Side-chain requirements for a minibinder against archaeal ribosomal protein uL14

An exposed β-strand poses a mixed chemical problem. Its backbone needs hydrogen-bond partners in the proper register, while the side chains around it need nonpolar cover in some places and complementary charge in others. The site considered here, on the archaeal large ribosomal subunit protein uL14, is of this kind, with arginines and a glutamate lying among hydrophobic residues. The binder is a 64-residue miniprotein. All structures and changes in binding described here are computational predictions, not experimental observations.

Target sequence: MGTRRKLGRKRIVKPRTSYGVSNGSRLFITDNSGAKIAKIINVDHTKTRQRRLPKATVGDVVTVTIKKGKPELRGNILKAVVVRQRRIFRRIDGTRLCFEDNAGVIITPEGDPKGTEIRGPIAREAAEMFPRLASISSLIV

Starting binder sequence: MPFKIIRAKNVSELWEDDKGIKSEVFKDGSIAYILPDDVTDEEFYEFKRQFKRLRKLRKLLENQ

This is the structural model for those sequences.
Amino acid sequence: MGTRRKLGRKRIVKPRTSYGVSNGSRLFITDNSGAKIAKIINVDHTKTRQRRLPKATVGDVVTVTIKKGKPELRGNILKAVVVRQRRIFRRIDGTRLCFEDNAGVIITPEGDPKGTEIRGPIAREAAEMFPRLASISSLIV
Amino acid sequence: MPFKIIRAKNVSELWEDDKGIKSEVFKDGSIAYILPDDVTDEEFYEFKRQFKRLRKLRKLLENQ
Repeated sequence: MGTRRKLGRKRIVKPRTSYGVSNGSRLFITDNSGAKIAKIINVDHTKTRQRRLPKATVGDVVTVTIKKGKPELRGNILKAVVVRQRRIFRRIDGTRLCFEDNAGVIITPEGDPKGTEIRGPIAREAAEMFPRLASISSLIV
Repeated sequence: MPFKIIRAKNVSELWEDDKGIKSEVFKDGSIAYILPDDVTDEEFYEFKRQFKRLRKLRKLLENQ
């Protein structure tokens, strides 16, 4: 059978009211994968407690189409992790924060980053869920 | 409103007002905002407006 490459481990519980992006939202791609702008077409919920939640927050995986970037990537359907959002979100410790943009990092279906470098900050929530993103990040907020 | 600019290791600018609202400006120009729990949306919007105005003014003075 398939190896359990997915971490499948405990996920960080996120408040429902902190979702900042949805189907149709655009993400600035903040890595060096070659993609620049992506549009969310589906939200992947690995825990299916939400029966049809088309919304995502930092740390969630989304399926996107590439709207701007390298010609070989444009129009392709890829997976991305949300690493920044404009909407204020609350952390478990009670801290509230937000960013100026909605941003993502392109990943392979296996969960590895497609690029080799993330430029700019990523939310701690994304780094905790995806240690491989943390390893190529210059700044985790 | 009064702002403080604090040098921070991985950010190019750190701004904080008298209500404790902070903005962290990173080297790529991206910005993170950190808010105390008791700050209203209106107070936050006003903070962003003033922060962006003062930051723009500071950049103009630096370019002289």

In the starting model, the binder's fourth strand pairs with the target backbone, Ile31 with target Glu100, Tyr33 with target Cys98, and Leu35 with target Arg96. The binder's helix reaches target Ile88, and Phe26 of its third strand rests on target Pro121, Leu139 and Val141. Every substitution below is in the binder. Each mutant is made from, and compared with, the parent sequence, meaning the best design at that point.

1. Ile31Val, Pro36Ile and Asp37Asn alter the fourth strand and the following loop. Ile31 packs against target Glu100 and pairs with its backbone, Pro36 grazes target Arg96, and Asp37 forms a salt bridge with target Arg90. The combination is predicted to be very harmful and is set aside. No reliable pose emerges. Loss of the aspartate's charge or the proline's rigidity may contribute, but neither can be separated from the shortening at position 31.

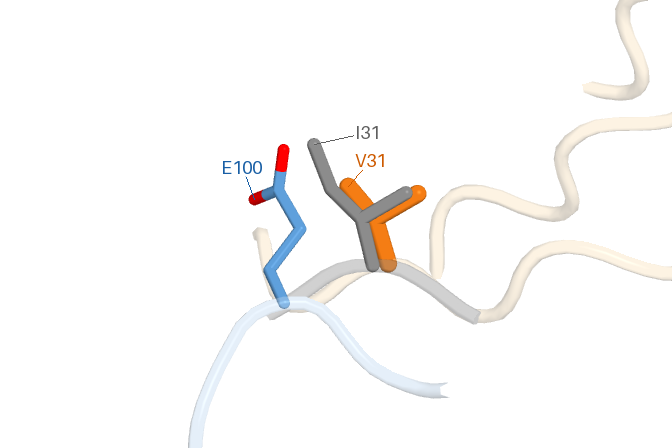
Ile31Val beside target Glu100, with the old side chain in gray, the new one in orange and the target residue in blue. Only one of the repeated predictions is pictured each time, with dashes for its possible hydrogen bonds; the text counts only contacts that most of the models share.

2. Ile34Val in the fourth strand accompanies Asp41Ser and Phe44Tyr in the helix. Ile34 lightly touches target Thr95, Arg96 and Leu97, Asp41 just reaches the same arginine, and Phe44 lies against target Ile88 and Cys98. This mutant is predicted to be harmful, so the parent sequence stands. The binder shifts, with Val34 and Tyr44 keeping their predecessors' neighbors and Ser41 making no stable contact. Plausible costs are a hydroxyl on a nonpolar patch and the removal of an acid near an arginine.

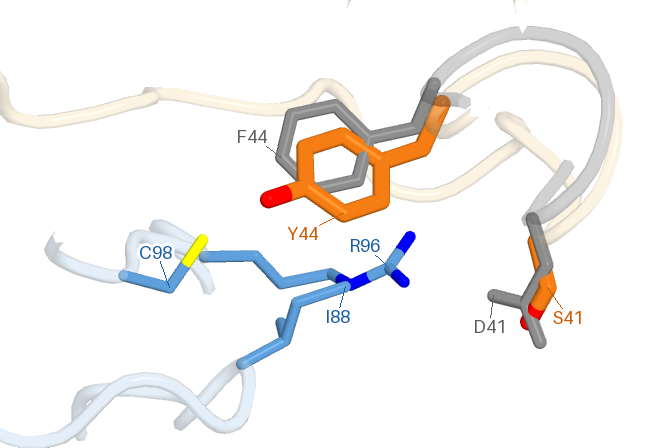
Phe44Tyr and Asp41Ser with target Ile88, Arg96 and Cys98.

3. Leu35Met replaces a fourth-strand residue that packs against target Arg96 and hydrogen-bonds to its backbone. The substitution is predicted to be helpful and enters the parent sequence. Met35 preserves these interactions and also reaches target Ile88, probably because its longer, unbranched side chain extends farther over the nonpolar surface. Elsewhere, binder Lys48 gains a salt bridge with target Glu100, while binder Ile31 loses its backbone hydrogen bond to that residue.

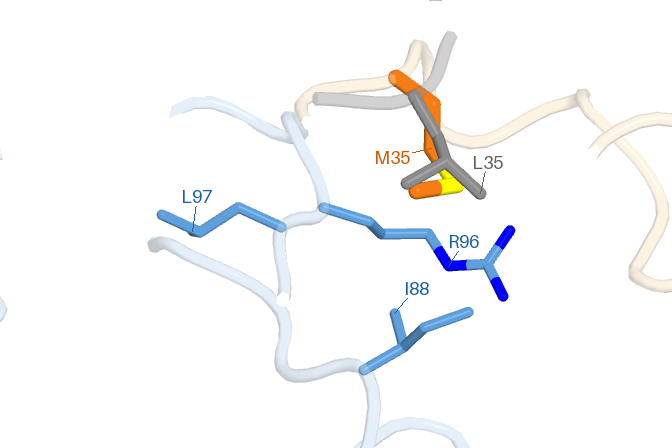
Leu35Met with target Ile88, Arg96 and Leu97.

4. Asn10Ile, Tyr33Asn and Asp37Glu are introduced together. In the loops, Asn10 touches target Leu139 and Asp37 packs and pairs its charge with target Arg90. Tyr33, besides its backbone pairing, covers target Cys98 and Glu100 and hydrogen-bonds to the latter. The predicted effect is very harmful, and nothing is retained. Ile10 still meets the leucine, Glu37 keeps the salt bridge and touches target Gly94, and binder Ile31 regains its backbone bond. Asn33 keeps the hydrogen bonding but no longer packs on the glutamate, which suggests, without isolating the cause, that polar contacts cannot replace the ring.

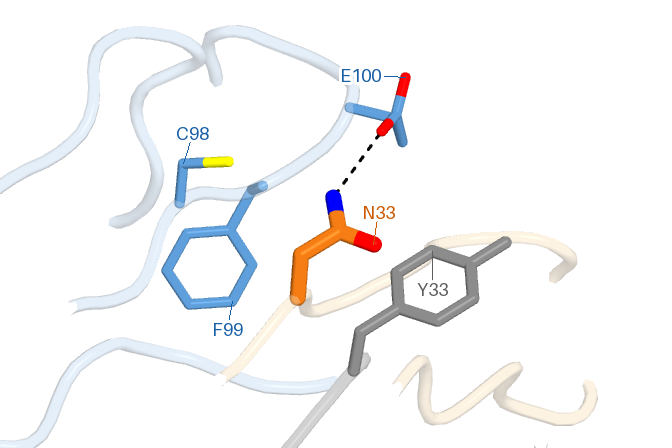
Tyr33Asn with target Cys98, Phe99 and Glu100.

5. This mutant carries Asp28Leu, Tyr33Arg and Asp37Met. Loop residue Asp28 skims target Arg119, Gly120 and Pro121, Tyr33 engages target Cys98 and Glu100, and Asp37 pairs with target Arg90. Predicted to be very harmful, the set is discarded. The complex cannot be modelled with confidence, so any explanation is tentative. Although arginine could in principle pair with the glutamate, the mutant gives up an aromatic ring and becomes more positive opposite an arginine-rich surface.

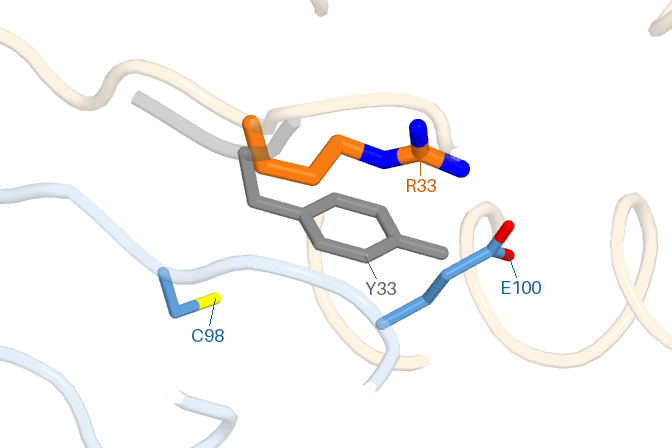
Tyr33Arg with target Cys98 and Glu100.

6. Phe26Tyr, Ile31Val and Ile34Val all lie in strands. Phe26 covers target Pro121, Leu139 and Val141, Ile31 rests on target Glu100, and Ile34 brushes target Arg96 and Leu97. Together they are predicted to be harmful and are not kept. Each new residue retains the same partners, but binder Ser30 loses its contact with target Pro121. The smaller valines may pack less fully, or the added hydroxyl may suit the hydrophobic patch poorly.

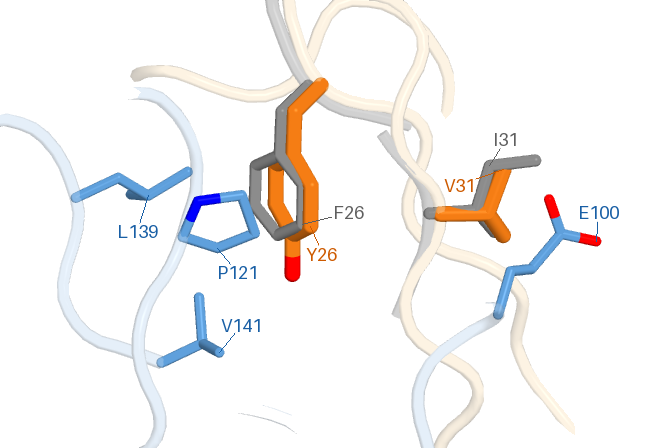
Phe26Tyr and Ile31Val with target Glu100, Pro121, Leu139 and Val141.

7. Asn10Met is combined with Met35Tyr and Asp41Trp. In the parent sequence, Asn10 contacts target Leu139, Met35 spans target Ile88 and Arg96, and Asp41 forms a salt bridge with that arginine. The result is predicted to be very harmful, leaving the parent sequence unchanged. There is no dependable structure to inspect. Tryptophan cannot supply the salt bridge, and the tyrosine hydroxyl may be costly to bury, but the responsibility of each substitution is unresolved.

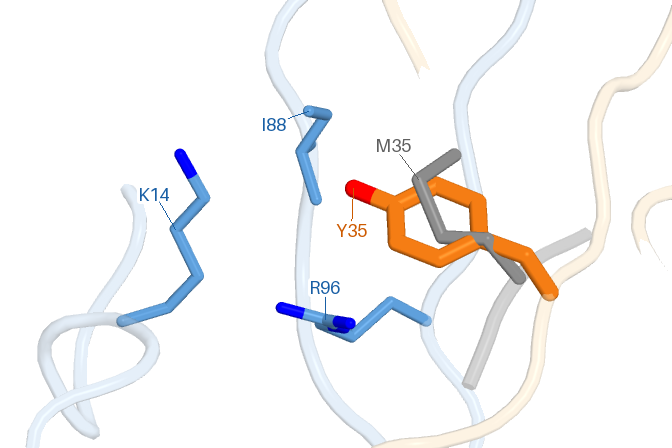
Met35Tyr with target Lys14, Ile88 and Arg96.

8. Tyr33Leu alone replaces the ring that lies over target Cys98 and Glu100 and hydrogen-bonds to the glutamate. It is predicted to be very harmful and is rejected. The binder is no longer placed with confidence. Hydrophobicity alone appears insufficient here, perhaps because leucine offers neither a flat face nor a polar tip.

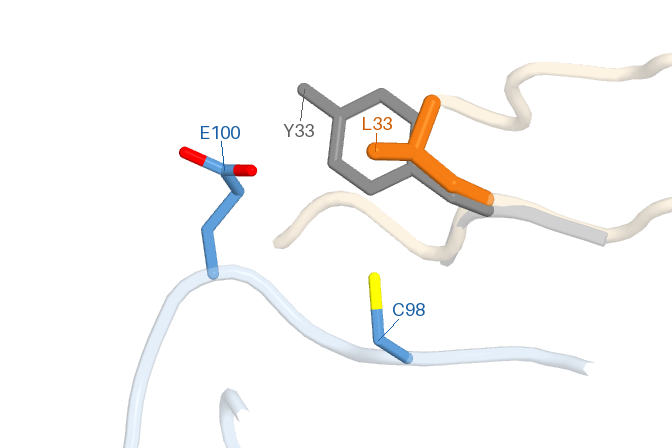
Tyr33Leu with target Cys98 and Glu100.

9. Asp28Val changes the loop before the fourth strand, where the aspartate makes glancing contact with target Arg119, Gly120 and Pro121. The change is predicted to be harmful and is dropped. Val28 still grazes the arginine and glycine, and binder Ile31 recovers its backbone bond to target Glu100. These contacts do not explain the loss, although a β-branched residue may fit the loop less well than aspartate.

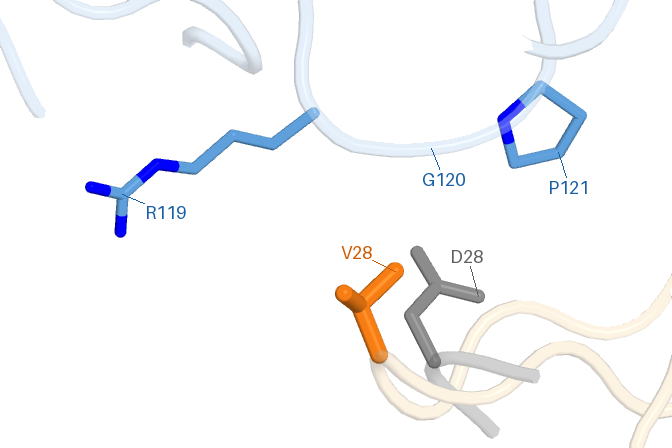
Asp28Val with target Arg119, Gly120 and Pro121.

10. Tyr33Trp enlarges the aromatic side chain that contacts target Cys98 and Glu100. The exchange is predicted to be very harmful, and tyrosine stays. Trp33 maintains the backbone pairing and packing, and even reaches target Phe99, while binder Phe3 gains contact with target Ile140. However, target Glu100 loses both its hydrogen bond from position 33 and its salt bridge with binder Lys48. Extra packing seemingly fails to compensate for depriving the carboxylate of these partners.

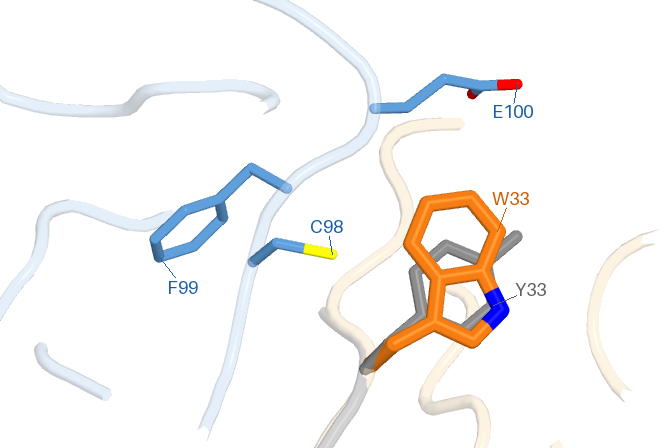
Tyr33Trp with target Cys98, Phe99 and Glu100.

11. Ile31Leu moves the branch point of a side chain that rests against target Glu100. This substitution is predicted to be harmful and is not adopted. Leu31 touches the same residue, and binder Asp37 gains a salt bridge with target Arg96, so the contacts offer no clear cause. Isoleucine's particular shape and stronger preference for β-structure may matter.

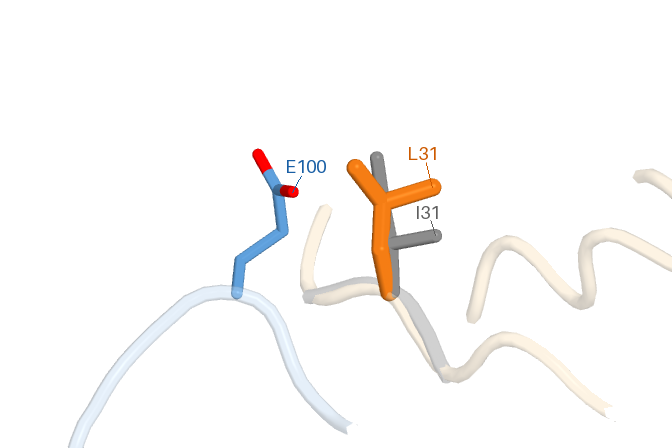
Ile31Leu with target Glu100.

12. Phe3Ile, Ser30Thr and Met35Phe are made together. Phe3, near the amino terminus, has no persistent target contact, while in the fourth strand Ser30 meets target Pro121 and Met35 covers target Ile88 and Arg96. The mutant is predicted to be helpful and becomes the parent sequence. Ile3 touches target Glu128, Thr30 adds target Arg84, and Phe35 keeps methionine's contacts. Binder Ile31 regains its backbone bond, and binder Ile34 settles onto target Leu97. Threonine and phenylalanine both suit β-structure and may seat the strand better, though no single substitution can be credited.

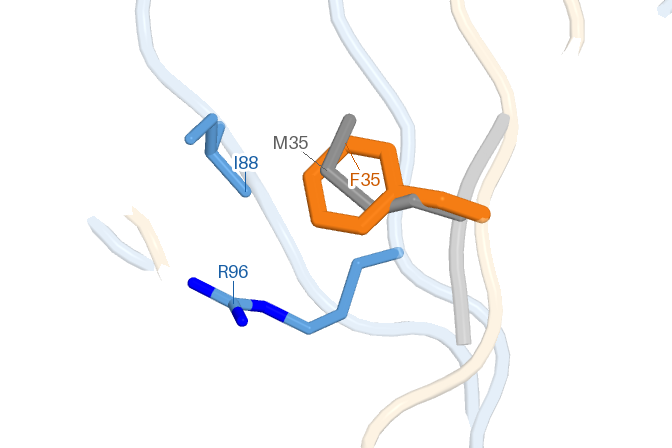
Met35Phe with target Ile88 and Arg96.

13. Lys48Arg, Lys52Leu and Arg55Asn fall along the helix. Both lysines form salt bridges with target Glu100, whereas Arg55 has no steady partner on the target. The set is predicted to be helpful, and all three pass into the parent sequence. Arg48 keeps the salt bridge despite lying near the like charge of target Arg86, Leu52 packs against the glutamate, and binder Val11 gains contact with target Leu139. The glutamate may be better served by a charged partner with nonpolar cover beside it, and the helix's lower positive charge may also suit this basic surface.

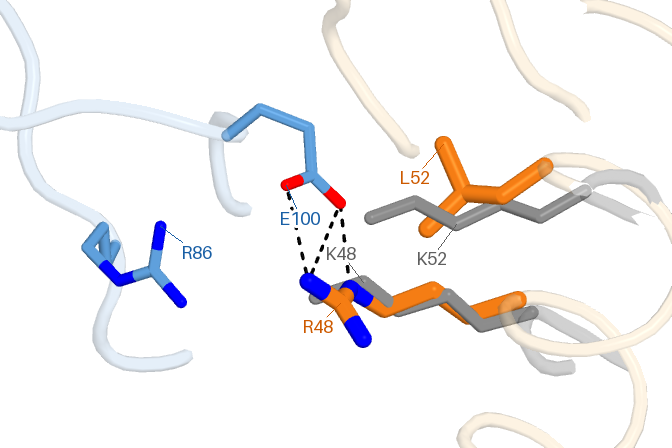
Lys48Arg and Lys52Leu with target Arg86 and Glu100.

14. Met1Pro changes the first residue, which makes no lasting contact with the target. It is predicted to be harmless but brings no gain, so methionine remains. Pro1 likewise stays off the target. Binder Leu52 loses its packing on target Glu100 in this model, apparently at little cost.

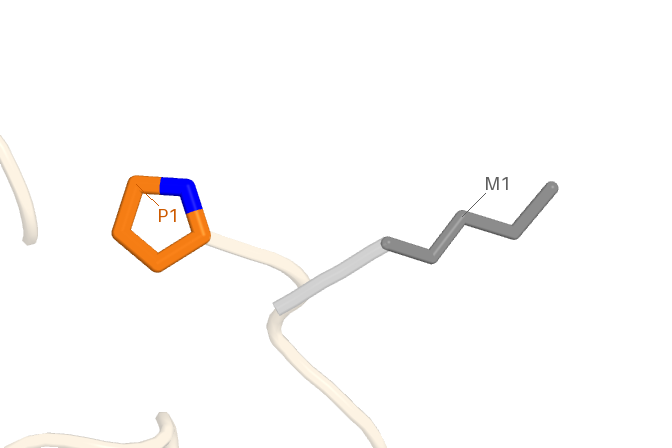
Met1Pro, with the old binder laid onto the new pose and no target residue close enough to draw.

15. Glu62Asn removes a charge near the end of the helix, where the glutamate has no stable target contact. The predicted effect is neutral, and the parent sequence is kept. Asn62 finds no partner either, consistent with a position outside the interface.

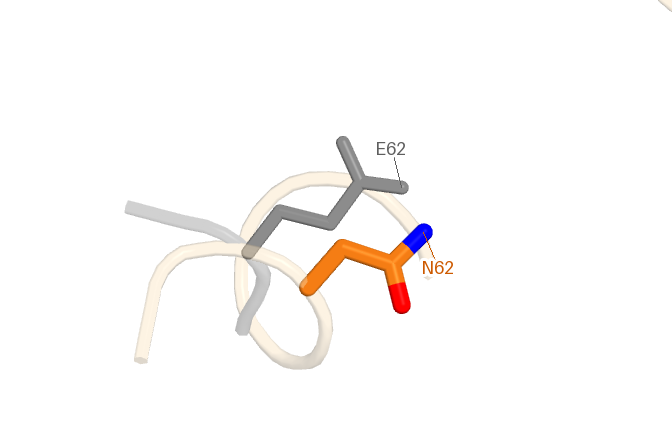
Glu62Asn, with no target residue near enough to be shown.

16. Pro2His, Ala8Gly and Glu13Asp affect the amino-terminal loop, first strand and second strand, respectively. None of the original residues consistently touches the target. The combination is predicted to be harmful and is left behind. The new residues also lack steady contacts, but packing on target Leu139 passes from binder Val11 to binder Asn10. The cost may be indirect, since glycine and aspartate are poor strand formers and could loosen the binder's sheet.

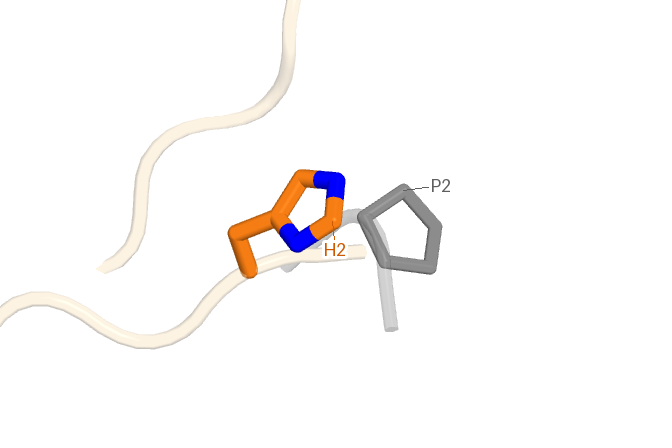
Pro2His, with no target residue within drawing range.

17. Leu57Ile exchanges isomers at a helical position without sustained target contact. The substitution is predicted to be harmless, with no advantage, and leucine is retained. Ile57 also stays clear of the target, which probably accounts for the indifference.

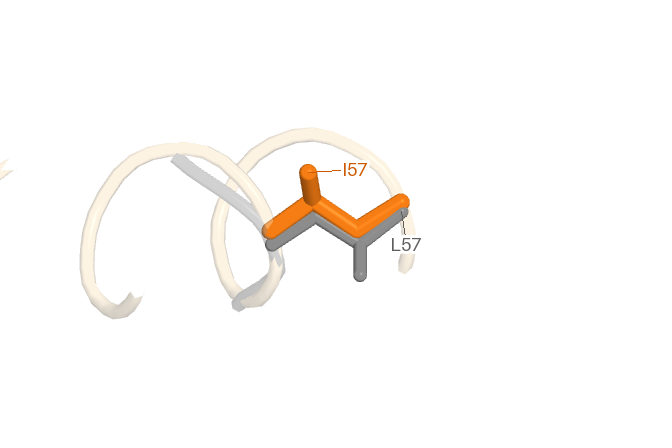
Leu57Ile, with no target residue close enough to appear.

18. Ile31Phe, Val39Gln and Leu52Asn span strand, loop and helix. Ile31 and Leu52 both pack against target Glu100, Ile31 also pairs with its backbone, and the backbone of Val39 hydrogen-bonds to target Arg96. These substitutions are predicted to be very harmful and are not carried forward. No trustworthy pose results. A bulky ring at position 31 could disturb strand pairing, and the polar replacements could weaken local packing, but their contributions cannot be separated.

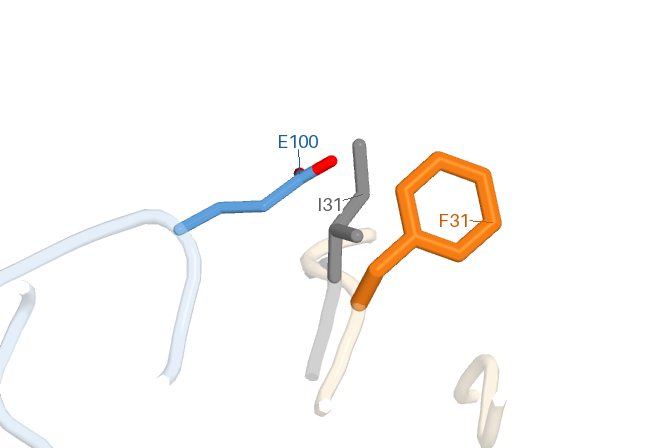
Ile31Phe with target Glu100.

The best design overall is mutant 13, which differs from the start by Phe3Ile, Ser30Thr, Leu35Phe (by way of methionine), Lys48Arg, Lys52Leu and Arg55Asn. Its interface is modelled with confidence, and its predicted binding is far better than that of the starting design.

Final binder sequence: MPIKIIRAKNVSELWEDDKGIKSEVFKDGTIAYIFPDDVTDEEFYEFRRQFLRLNKLRKLLENQ

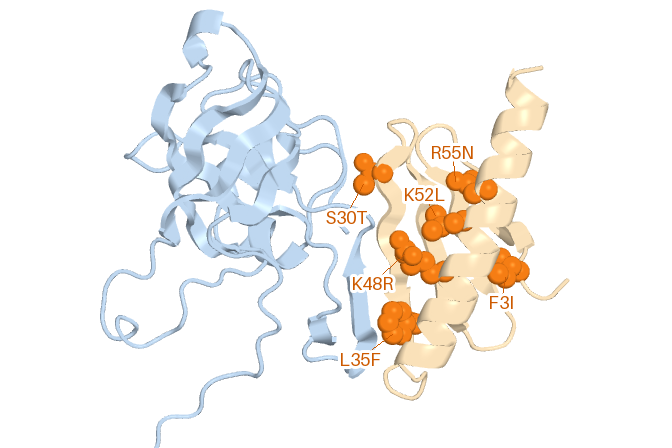
The whole final complex, with the target in pale blue, the binder in pale orange and the side chains that differ from the start as orange spheres.

Against this target, the predictions favor a binder strand that pairs with the backbone of target Arg96, Cys98 and Glu100 through binder positions 35, 33 and 31. The clearest preference is for tyrosine at 33, whose ring and hydroxyl appear to be needed together, since neither leucine nor tryptophan can stand in. Position 31 favors isoleucine, even over leucine. Position 35 favors a nonpolar side chain that reaches target Ile88, as methionine does in isolation and phenylalanine does in the best design.

Around this strand, the favored design places Phe26 on target Pro121, Leu139 and Val141, Thr30 against target Arg84 and Pro121, and Phe44 on target Ile88 and Cys98. Binder Asp37 and Asp41 answer the charges of target Arg90 and Arg96, while binder Arg48 and Leu52 give target Glu100 a countercharge and nonpolar cover. These preferences are less certain because they rest on combined substitutions. With the same reservation, the predictions argue against replacing those aspartates, adding hydroxyls to the interface phenylalanines, or putting poor strand formers in the supporting sheet. They also favor aspartate over valine at binder position 28, and show no benefit from the isolated changes at the noncontacting positions 1, 57 and 62.